A site made largely of β-strands poses two chemical problems at once. Its exposed backbone groups need hydrogen-bond partners at the proper spacing, while its side chains, here a mix of aromatic, polar and acidic groups, need neighbours of matching shape and polarity. Our target is LptC, the periplasmic protein of the LPS export ABC transporter, from Sphingobacteriaceae, and the binder is a 64-residue minibinder.

Target sequence: MNFRACLLYTFLICILFTQAACENNLRDVEEISSKKKSVPVDKSTGVEIIYSDSAVVQAKLITPELLHFKTDKPYYEMKKGVIIIFYDKAMQESSRVKSDYAIRRENEKQVDLRDNVVVNNKKGETFKSDELIWNENTKRFTSSKVVSVSMEGNTFYGTSFWANQDFSYYEMDQATGNFNLTNKQGF

Starting binder: EEDEEINLQLILPNKSAKATGIYFEDGVLIVEVNGEEFEFDLDKDNTFEKITDGFEIYLEKIPE

Structure prediction before any mutation:
């Protein structure tokens, strides 16, 4: 029996053991990829979702495209933009929120609005951020990003933002802003 | 004269103090903190403070 042949067989056996360990990892990766590939996704176009409370319309969500991912934790993805319109008791628009992207997770009852988020309220204030989160249960908007508030040429920026649904009331921790003194007007 | 723009920084060091509105009224800056209004005459100074029992408000003009 050749000593070199014995070493060669030992080396090949070690390689086989290494491949068996990698094969387990490869099966895990393949299973994950198969799960992603087999996830049922419904696509709808020109979608409106009505939010009601005791048969009173509270809000309307409008999107050109809605993807529904039917996973263990179902969610909706709106890659082509979204508009959410809030109504007062007289069915008049009280605020309007738009963004270029949104995710709604059914189990969390919230809409995560991202990319060019813009809000207009009845007072003529404009709120802008990279992200706003609408909690459907608490009826609040929150953000961990900077939020700007603009009115009559004045803009200020704050953090730790939250607001009610009609954006008539908001809170932020800090404010820094540019103010145009020629726009000073009494309310 | 023409358009006047200033940069302002509002500092609320107390965690209980939240900015709830910032606007002008009759040439005076109104800063609303926890729903309570505070007036600042920006023509008089470059730094301003209001100190209450519950919180402090600092406002300053920032150079560009």
């Amino acid at each position: 029996m050749n000593f070199r042949a014995c070493l060669l067989y030992t080396f090949l056996i070690c390689i086989l053991f290494t491949q068996a360990a990698c094969e387990n990892n490869l099966r895990d990766v393949e299973e994950i990829s198969s799960k992603k590939k087999s996830v049922p996704v419904d696509k709808s176009t020109g979608v409106e979702i009505i939010y009601s409370d005791s048969a009173v319309v509270q809000a309307k969500l409008i999107t050109p495209e809605l993807l529904h991912f039917k996973t263990d934790k179902p969610y909706y993805e709106m890659k082509k933009g979204v508009i959410i319109i809030f109504y007062d008791k007289a069915m008049q628009e009280s605020s309007r929120v738009k963004s270029d992207y949104a995710i709604r997770r059914e189990n969390e009852k919230q809409v995560d609005l991202r990319d060019n988020v813009v809000v207009n309220n009845k007072k003529g204030e404009t709120f802008k951020s990279d992200e706003l989160i609408w909690n459907e249960n608490t009826k609040r908007f929150t953000s961990s990003k900077v939020v700007s508030v603009s009115m009559e040429g004045n803009t200020f920026y704050g953090t730790s933002f939250w607001a009610n649904q009609d954006f008539s009331y908001y809170e932020m921790d800090q404010a820094t802003g540019n103010f145009n003194l020629t726009n000073k007007q009494g309310f | 004269e023409e358009d006047e723009e200033i940069n302002l920084q509002l500092i609320l060091p107390n965690k209980s103090a939240k900015a709830t509105g910032i606007y002008f009224e009759d040439g005076v800056l109104i800063v609303e903190v926890n729903g309570e209004e505070f007036e600042f005459d920006l023509d008089k100074d470059n730094t301003f403070e209001k100190i209450t029992d519950g919180f402090e408000i600092y406002l300053e003009k920032i150079p560009e």

Every structure and effect described here comes from a computed assessment of the interface, not from measurement.

At the start, binder residues Glu4, Ile6, Leu8 and Leu10, leading into and along strand 1, pair backbone to backbone with target Leu181, Phe179, Gly177 and Ala175, respectively. On binder strand 2, Ala19 pairs with target Met172, while Ile22 and Phe24 lie against target Phe179. Each trial modifies the best design so far, called the incumbent, and is compared with it.

## Trial 1: Positions 4, 8, 19 and 42

Changing binder Glu4 to Asp, Leu8 to Phe, Ala19 to Thr and Leu42 to Ala is predicted to impair binding. The first three positions hydrogen-bond to the target backbone in the incumbent, and Leu42, in a loop, grazes target Leu181. The variant cannot be placed reliably on the target, so we have no new contacts to compare and no single substitution to blame.

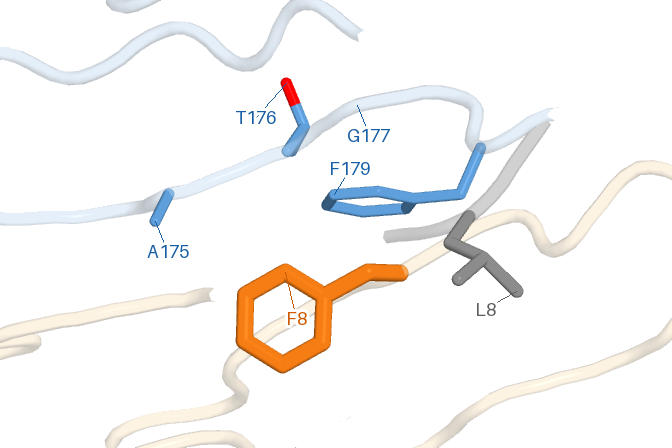
Leu8 to Phe near target Gly177 and Phe179, with the old side chain gray, the new one orange and target residues blue. Dashes in these pictures mark polar contacts in a single prediction; only those that persist from model to model count as bonds in the text.

## Trial 2: Two loop aspartates

For Asp3 to Pro with Asp26 to Glu, the predicted effect is negative. Asp3 hydrogen-bonds to target Thr182, whereas Asp26 has no lasting contact. Proline lacks both a carboxylate and a backbone NH and could forfeit that bond, although the variant's position is too uncertain to tell.

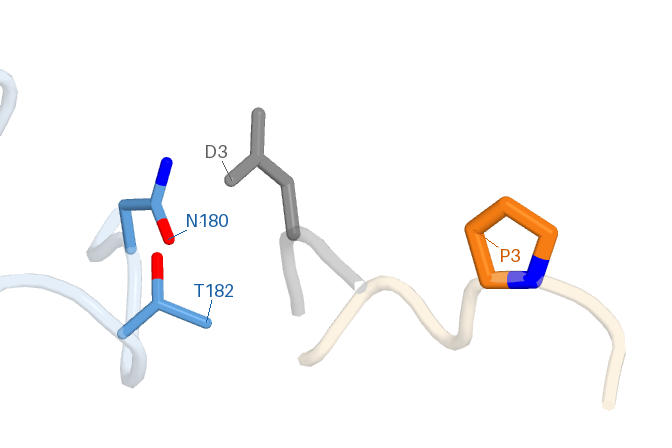
Asp3 to Pro, overlaid on the earlier pose, with target Asn180 and Thr182.

## Trial 3: Positions 5 and 42

A variant with Glu5 to Gln and Leu42 to Glu comes out behind in the prediction. Originally these loop residues rest against target Asn180 and brush target Leu181, respectively; afterwards no dependable arrangement emerges. A charge beside a hydrophobic leucine may be costly, but its effect is not isolated.

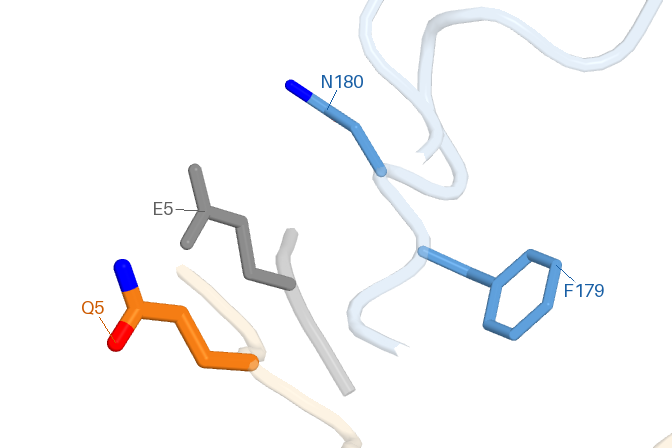
Glu5 to Gln, overlaid on the earlier pose, with target Phe179 and Asn180.

## Trial 4: Positions 9 and 24

With Gln9 to His and Phe24 to Val, predicted binding is weaker. Gln9 only skims target Ala175 and Thr176, but Phe24 covers target Phe179, Leu181 and Lys184. Valine is plausibly too short to do the same, though the modelled complex is too uncertain to show it. The starting design remains the incumbent.

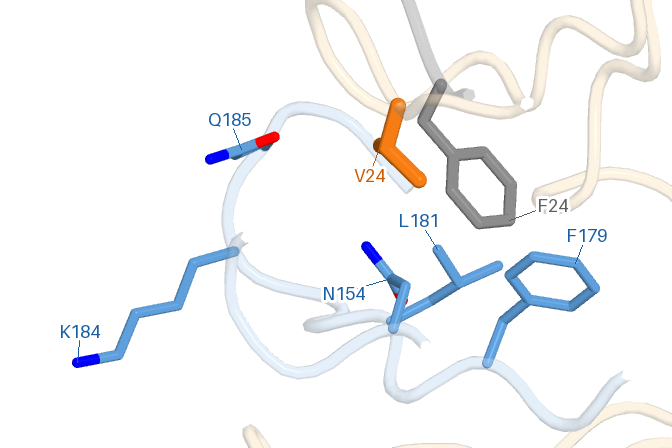
Phe24 to Val beside target Phe179, Leu181 and Lys184.

## Trial 5: Positions 15 and 19

Together, Lys15 to Asp and Ala19 to Phe are predicted to improve binding. Position 19 keeps its backbone bond to target Met172, and its new ring nestles among target Phe156, Tyr170, Met172 and Ala175, a hydrophobic patch that a methyl group can hardly cover. In the loop, Lys15 has no regular partner, whereas Asp15 hydrogen-bonds to target Gln174, albeit near the like charge of target Asp173.

The strand pairing also slides by two residues: binder Glu4, Ile6 and Leu8 now pair with target Asn183, Leu181 and Phe179. Ile6 loses its side-chain contact with target Leu181, as does Phe24 with target Lys184. Both substitutions are carried forward and share the credit.

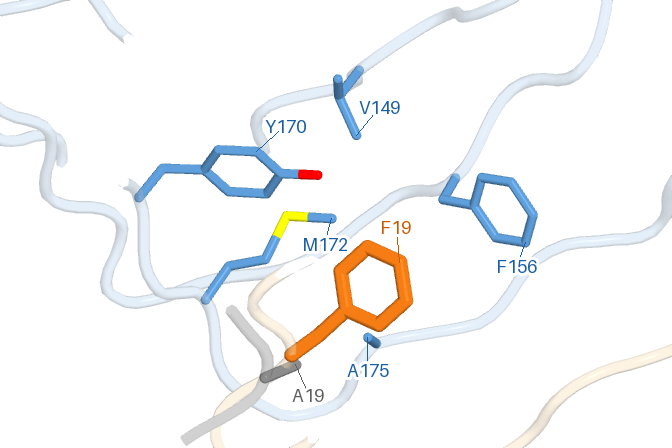
Ala19 to Phe among target Phe156, Tyr170, Met172 and Ala175.

## Trial 6: Position 19

Phe19 to Ile is predicted to be harmful. Isoleucine retains the backbone bond and touches target Met172, Gln174 and Ala175, but no longer reaches target Phe156 or Tyr170. The binder shifts, and Glu4 and Ile6 return to their original partners. We can infer that hydrophobicity alone is insufficient: a flat ring with longer reach seems to help hold the new strand register. Phe19 stays.

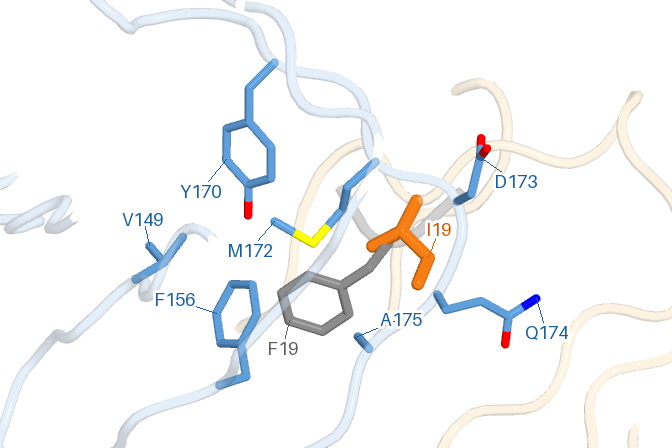
Phe19 to Ile with target Phe156, Tyr170, Met172, Gln174 and Ala175.

## Trial 7: Positions 8, 18, 24 and 43

Combining Leu8 to Arg, Lys18 to Asn, Phe24 to Leu and Asp43 to Gly makes predicted binding much weaker. In the incumbent, Leu8 lies on target Phe179 and Leu181, Lys18 forms a salt bridge with target Asp173, and Phe24 meets target Leu181 and Phe187; Asp43 has no stable contact. The variant has no well-defined placement. Adding charge to a hydrophobic contact and removing an ion pair are both plausible causes.

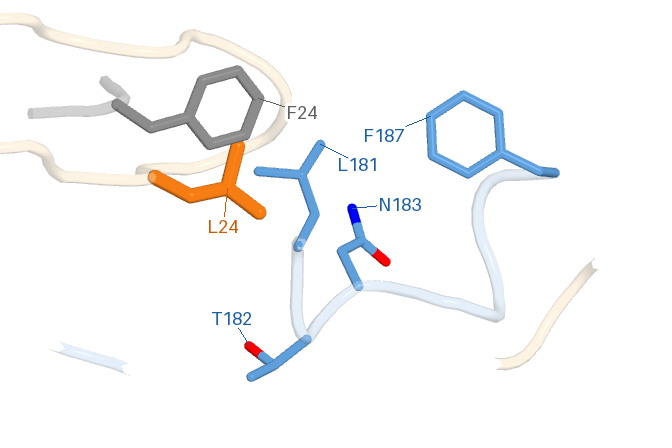
Phe24 to Leu near target Leu181 and Phe187.

## Trial 8: Position 14

Asn14 to Arg has a strongly negative predicted effect. This loop asparagine only brushes target Gln174, yet with arginine the binder has no reliable position on the target. The contacts do not explain so large a loss, which warns us that a peripheral residue is not necessarily free to vary.

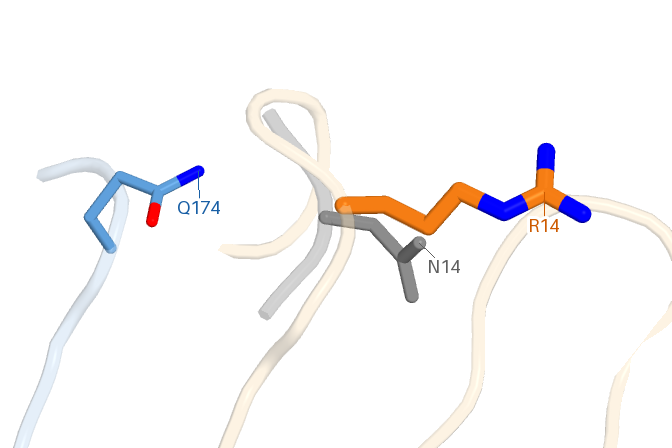
Asn14 to Arg, overlaid on the earlier pose, beside target Gln174.

## Trial 9: Position 20

Thr20 to Ser comes out ahead in the prediction. On strand 2, threonine contacts target Tyr169 and Glu171; serine keeps only Tyr169, while binder Asp15 settles against target Gln174. Removing a methyl group may let this region sit more comfortably, although the contacts give no firm reason. Ser20 joins the incumbent.

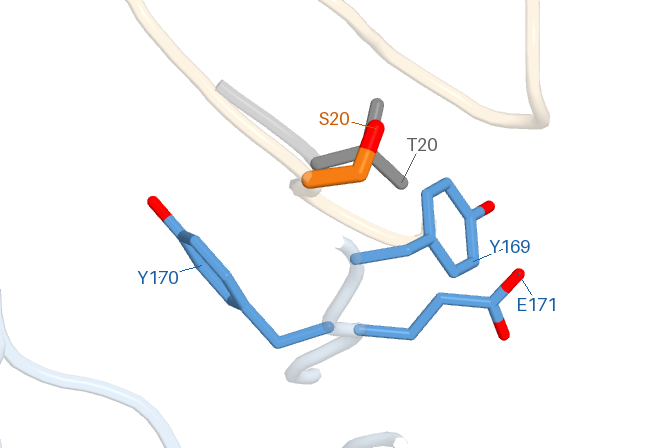
Thr20 to Ser with target Tyr169, Tyr170 and Glu171.

## Trial 10: Positions 12 and 17

The pair Leu12 to Val and Ala17 to Gly is predicted to be helpful. Valine preserves leucine's backbone bond and packing with target Ala175. Glycine, like alanine, just skirts target Met172 to Gln174, and binder Asp15 loses its recent packing against Gln174. No added contact explains the gain. Valine generally suits strands and glycine eases turns, so backbone preferences may contribute. Both are kept.

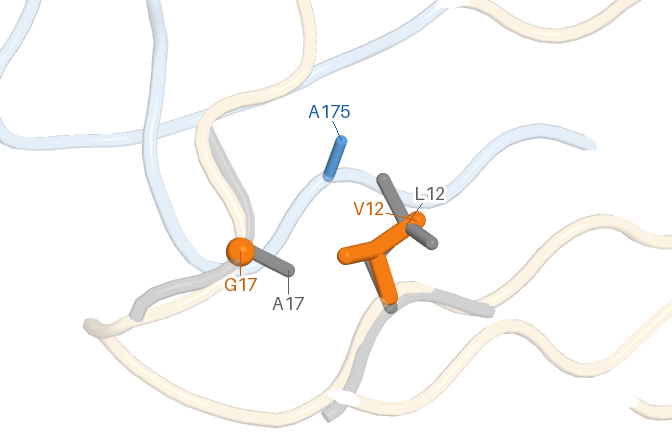
Leu12 to Val and Ala17 to Gly, with target Ala175.

## Trial 11: Positions 9, 10, 13 and 19

Gln9 to Ile, Leu10 to Ile, Pro13 to Val and Phe19 to Tyr are together predicted to impair binding severely. In the incumbent, Gln9 hydrogen-bonds to target Asn178, Leu10 pairs with target Gly177 and leans on target Phe156, and Pro13 has no consistent contact. The variant yields no trustworthy complex. Tyrosine might bury a hydroxyl in the hydrophobic patch around position 19, and losing proline might loosen the loop, but these effects cannot be separated.

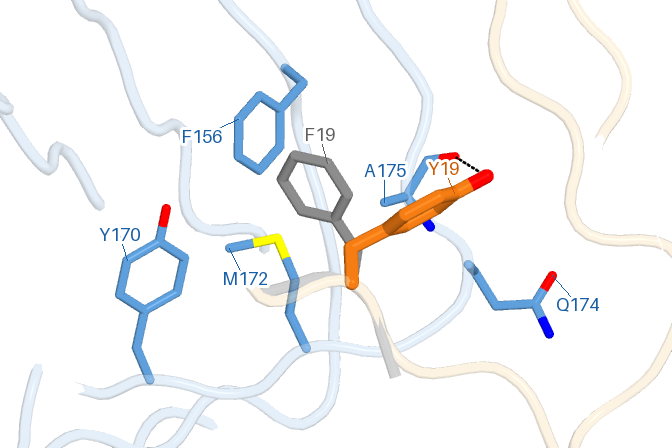
Phe19 to Tyr among target Phe156, Tyr170, Met172, Gln174 and Ala175.

## Trial 12: Positions 6, 7, 11 and 29

With Ile6 to Glu, Asn7 to Tyr, Ile11 to Ser and Leu29 to Ile, predicted binding is stronger. Glu6 keeps the backbone bond to target Leu181 and adds packing there, presumably through its methylene groups. Tyr7 rests on target Asn178, where Asn7 makes only glancing contacts nearby. Position 11 stays peripheral, and position 29, on strand 3, still touches target Phe179.

Elsewhere, binder Phe24 and Leu42 gain packing with target Phe179 and Leu181, respectively, while Leu8 loses its packing with Phe179 and Gln9 its hold on Asn178. The benefit may lie in this redistribution. All four substitutions enter the incumbent.

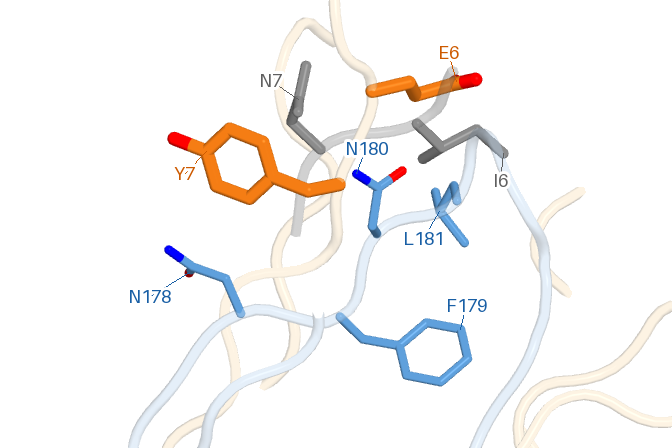
Ile6 to Glu and Asn7 to Tyr along target Asn178 to Leu181.

## Trial 13: Positions 7, 10, 12 and 15

A variant bearing Tyr7 to Ser, Leu10 to Asn, Val12 to Asn and Asp15 to Asn comes out far behind in the prediction. The original residues engage target Asn178, Phe156 and Gly177, Ala175, and Gln174, in that order; their replacements cannot be located with confidence. Asparagine is polar and a poor strand former, so placing it twice in strand 1 may undermine both packing and pairing.

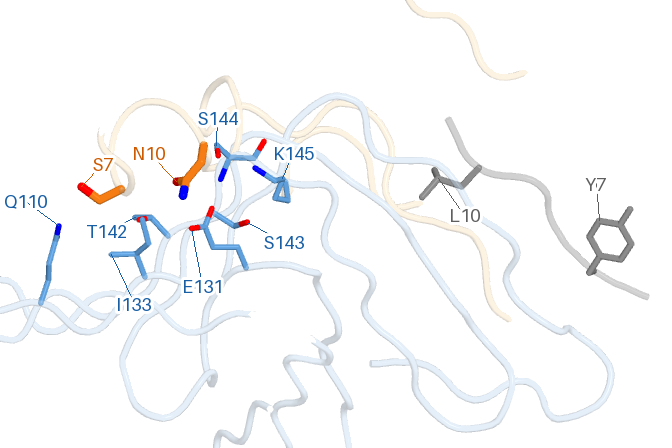
Leu10 to Asn and Tyr7 to Ser, overlaid on the earlier pose, with target Gln110, Glu131, Ile133 and Thr142 to Lys145.

## Trial 14: Positions 13 and 22

Pro13 to Asn with Ile22 to Val is predicted to be very harmful. Position 13 still grazes target Gln174, and Val22, like isoleucine, contacts target Phe156 and Phe179 and pairs with the backbone of target Phe187. The unchanged contacts leave the result unexplained. A more flexible loop or looser packing by the smaller valine are possibilities.

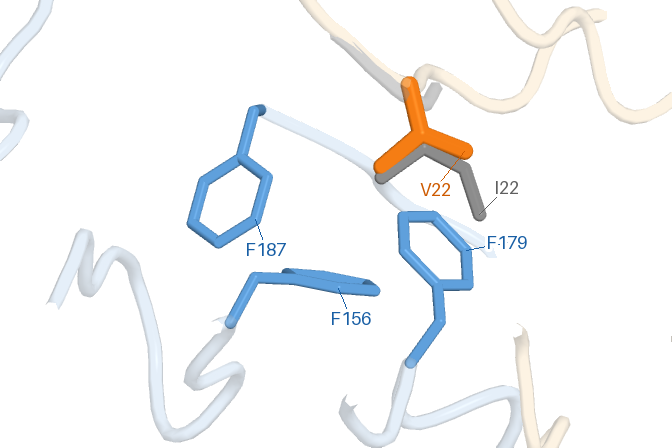
Ile22 to Val with target Phe156, Phe179 and Phe187.

## Trial 15: Positions 9, 12, 19 and 24

For Gln9 to Thr, Val12 to Asn, Phe19 to Tyr and Phe24 to Glu, the predicted effect is sharply negative. Gln9 is marginal in the incumbent, but Val12 pairs with target Ala175, Phe19 occupies the hydrophobic patch, and Phe24 lies against target Phe179 and Lys184. No convincing placement remains. Making three nonpolar interface residues more polar plausibly raises the cost of shedding water.

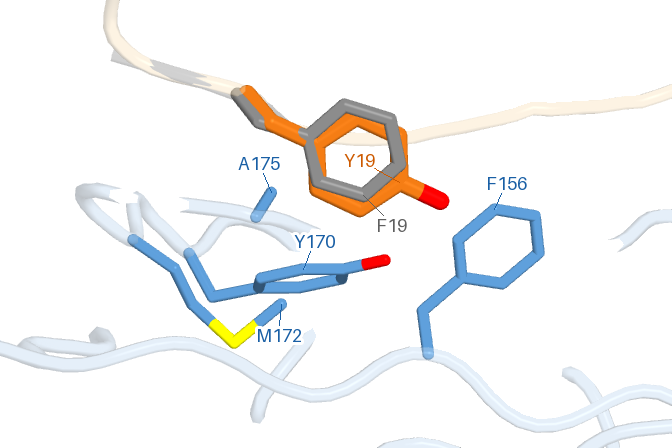
Phe19 to Tyr beside target Phe156, Tyr170, Met172 and Ala175.

## The design and its site

The best design is the incumbent from trial 12, which carries the substitutions of trials 5, 9, 10 and 12. Its predicted binding is far stronger than that of the start, and its interface is modelled with confidence.

Final binder: EEDEEEYLQLSVPNDSGKFSGIYFEDGVIIVEVNGEEFEFDLDKDNTFEKITDGFEIYLEKIPE

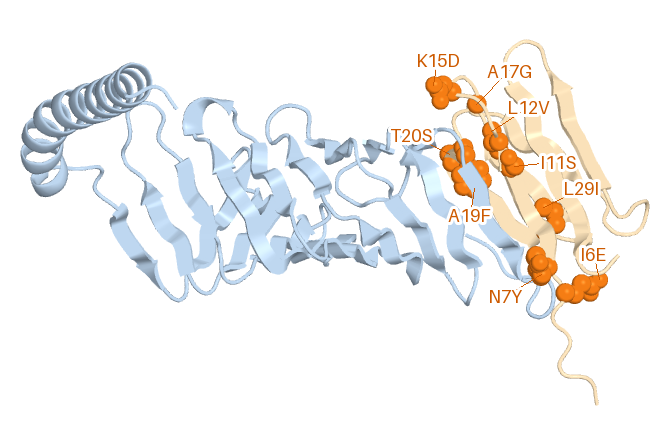
The final complex, with the target pale blue, the binder pale orange and side chains that differ from the start as orange spheres.

The predictions favor a binder that pairs with the target's strands and covers the hydrophobic side chains beside them. Binder positions 6, 8, 10 and 12 pair with target Leu181, Phe179, Gly177 and Ala175, with nonpolar leucine at 8 and 10 and valine at 12. Position 19 is best served, among the residues tried, by phenylalanine reaching target Phe156 and Tyr170, and position 20 by a small serine. Binder Ile22, Phe24 and Ile29 gather around target Phe179. At the polar edge, binder Tyr7 meets target Asn178, Asp15 bonds to target Gln174, and Lys18 balances target Asp173.

Single substitutions argue against isoleucine at 19 and arginine at 14. Less certainly, because the changes come in groups, the predictions also disfavor polar or charged residues at 8, 10, 12 and 24, tyrosine at 19, smaller side chains at 22 and 24, and the loss of Pro13.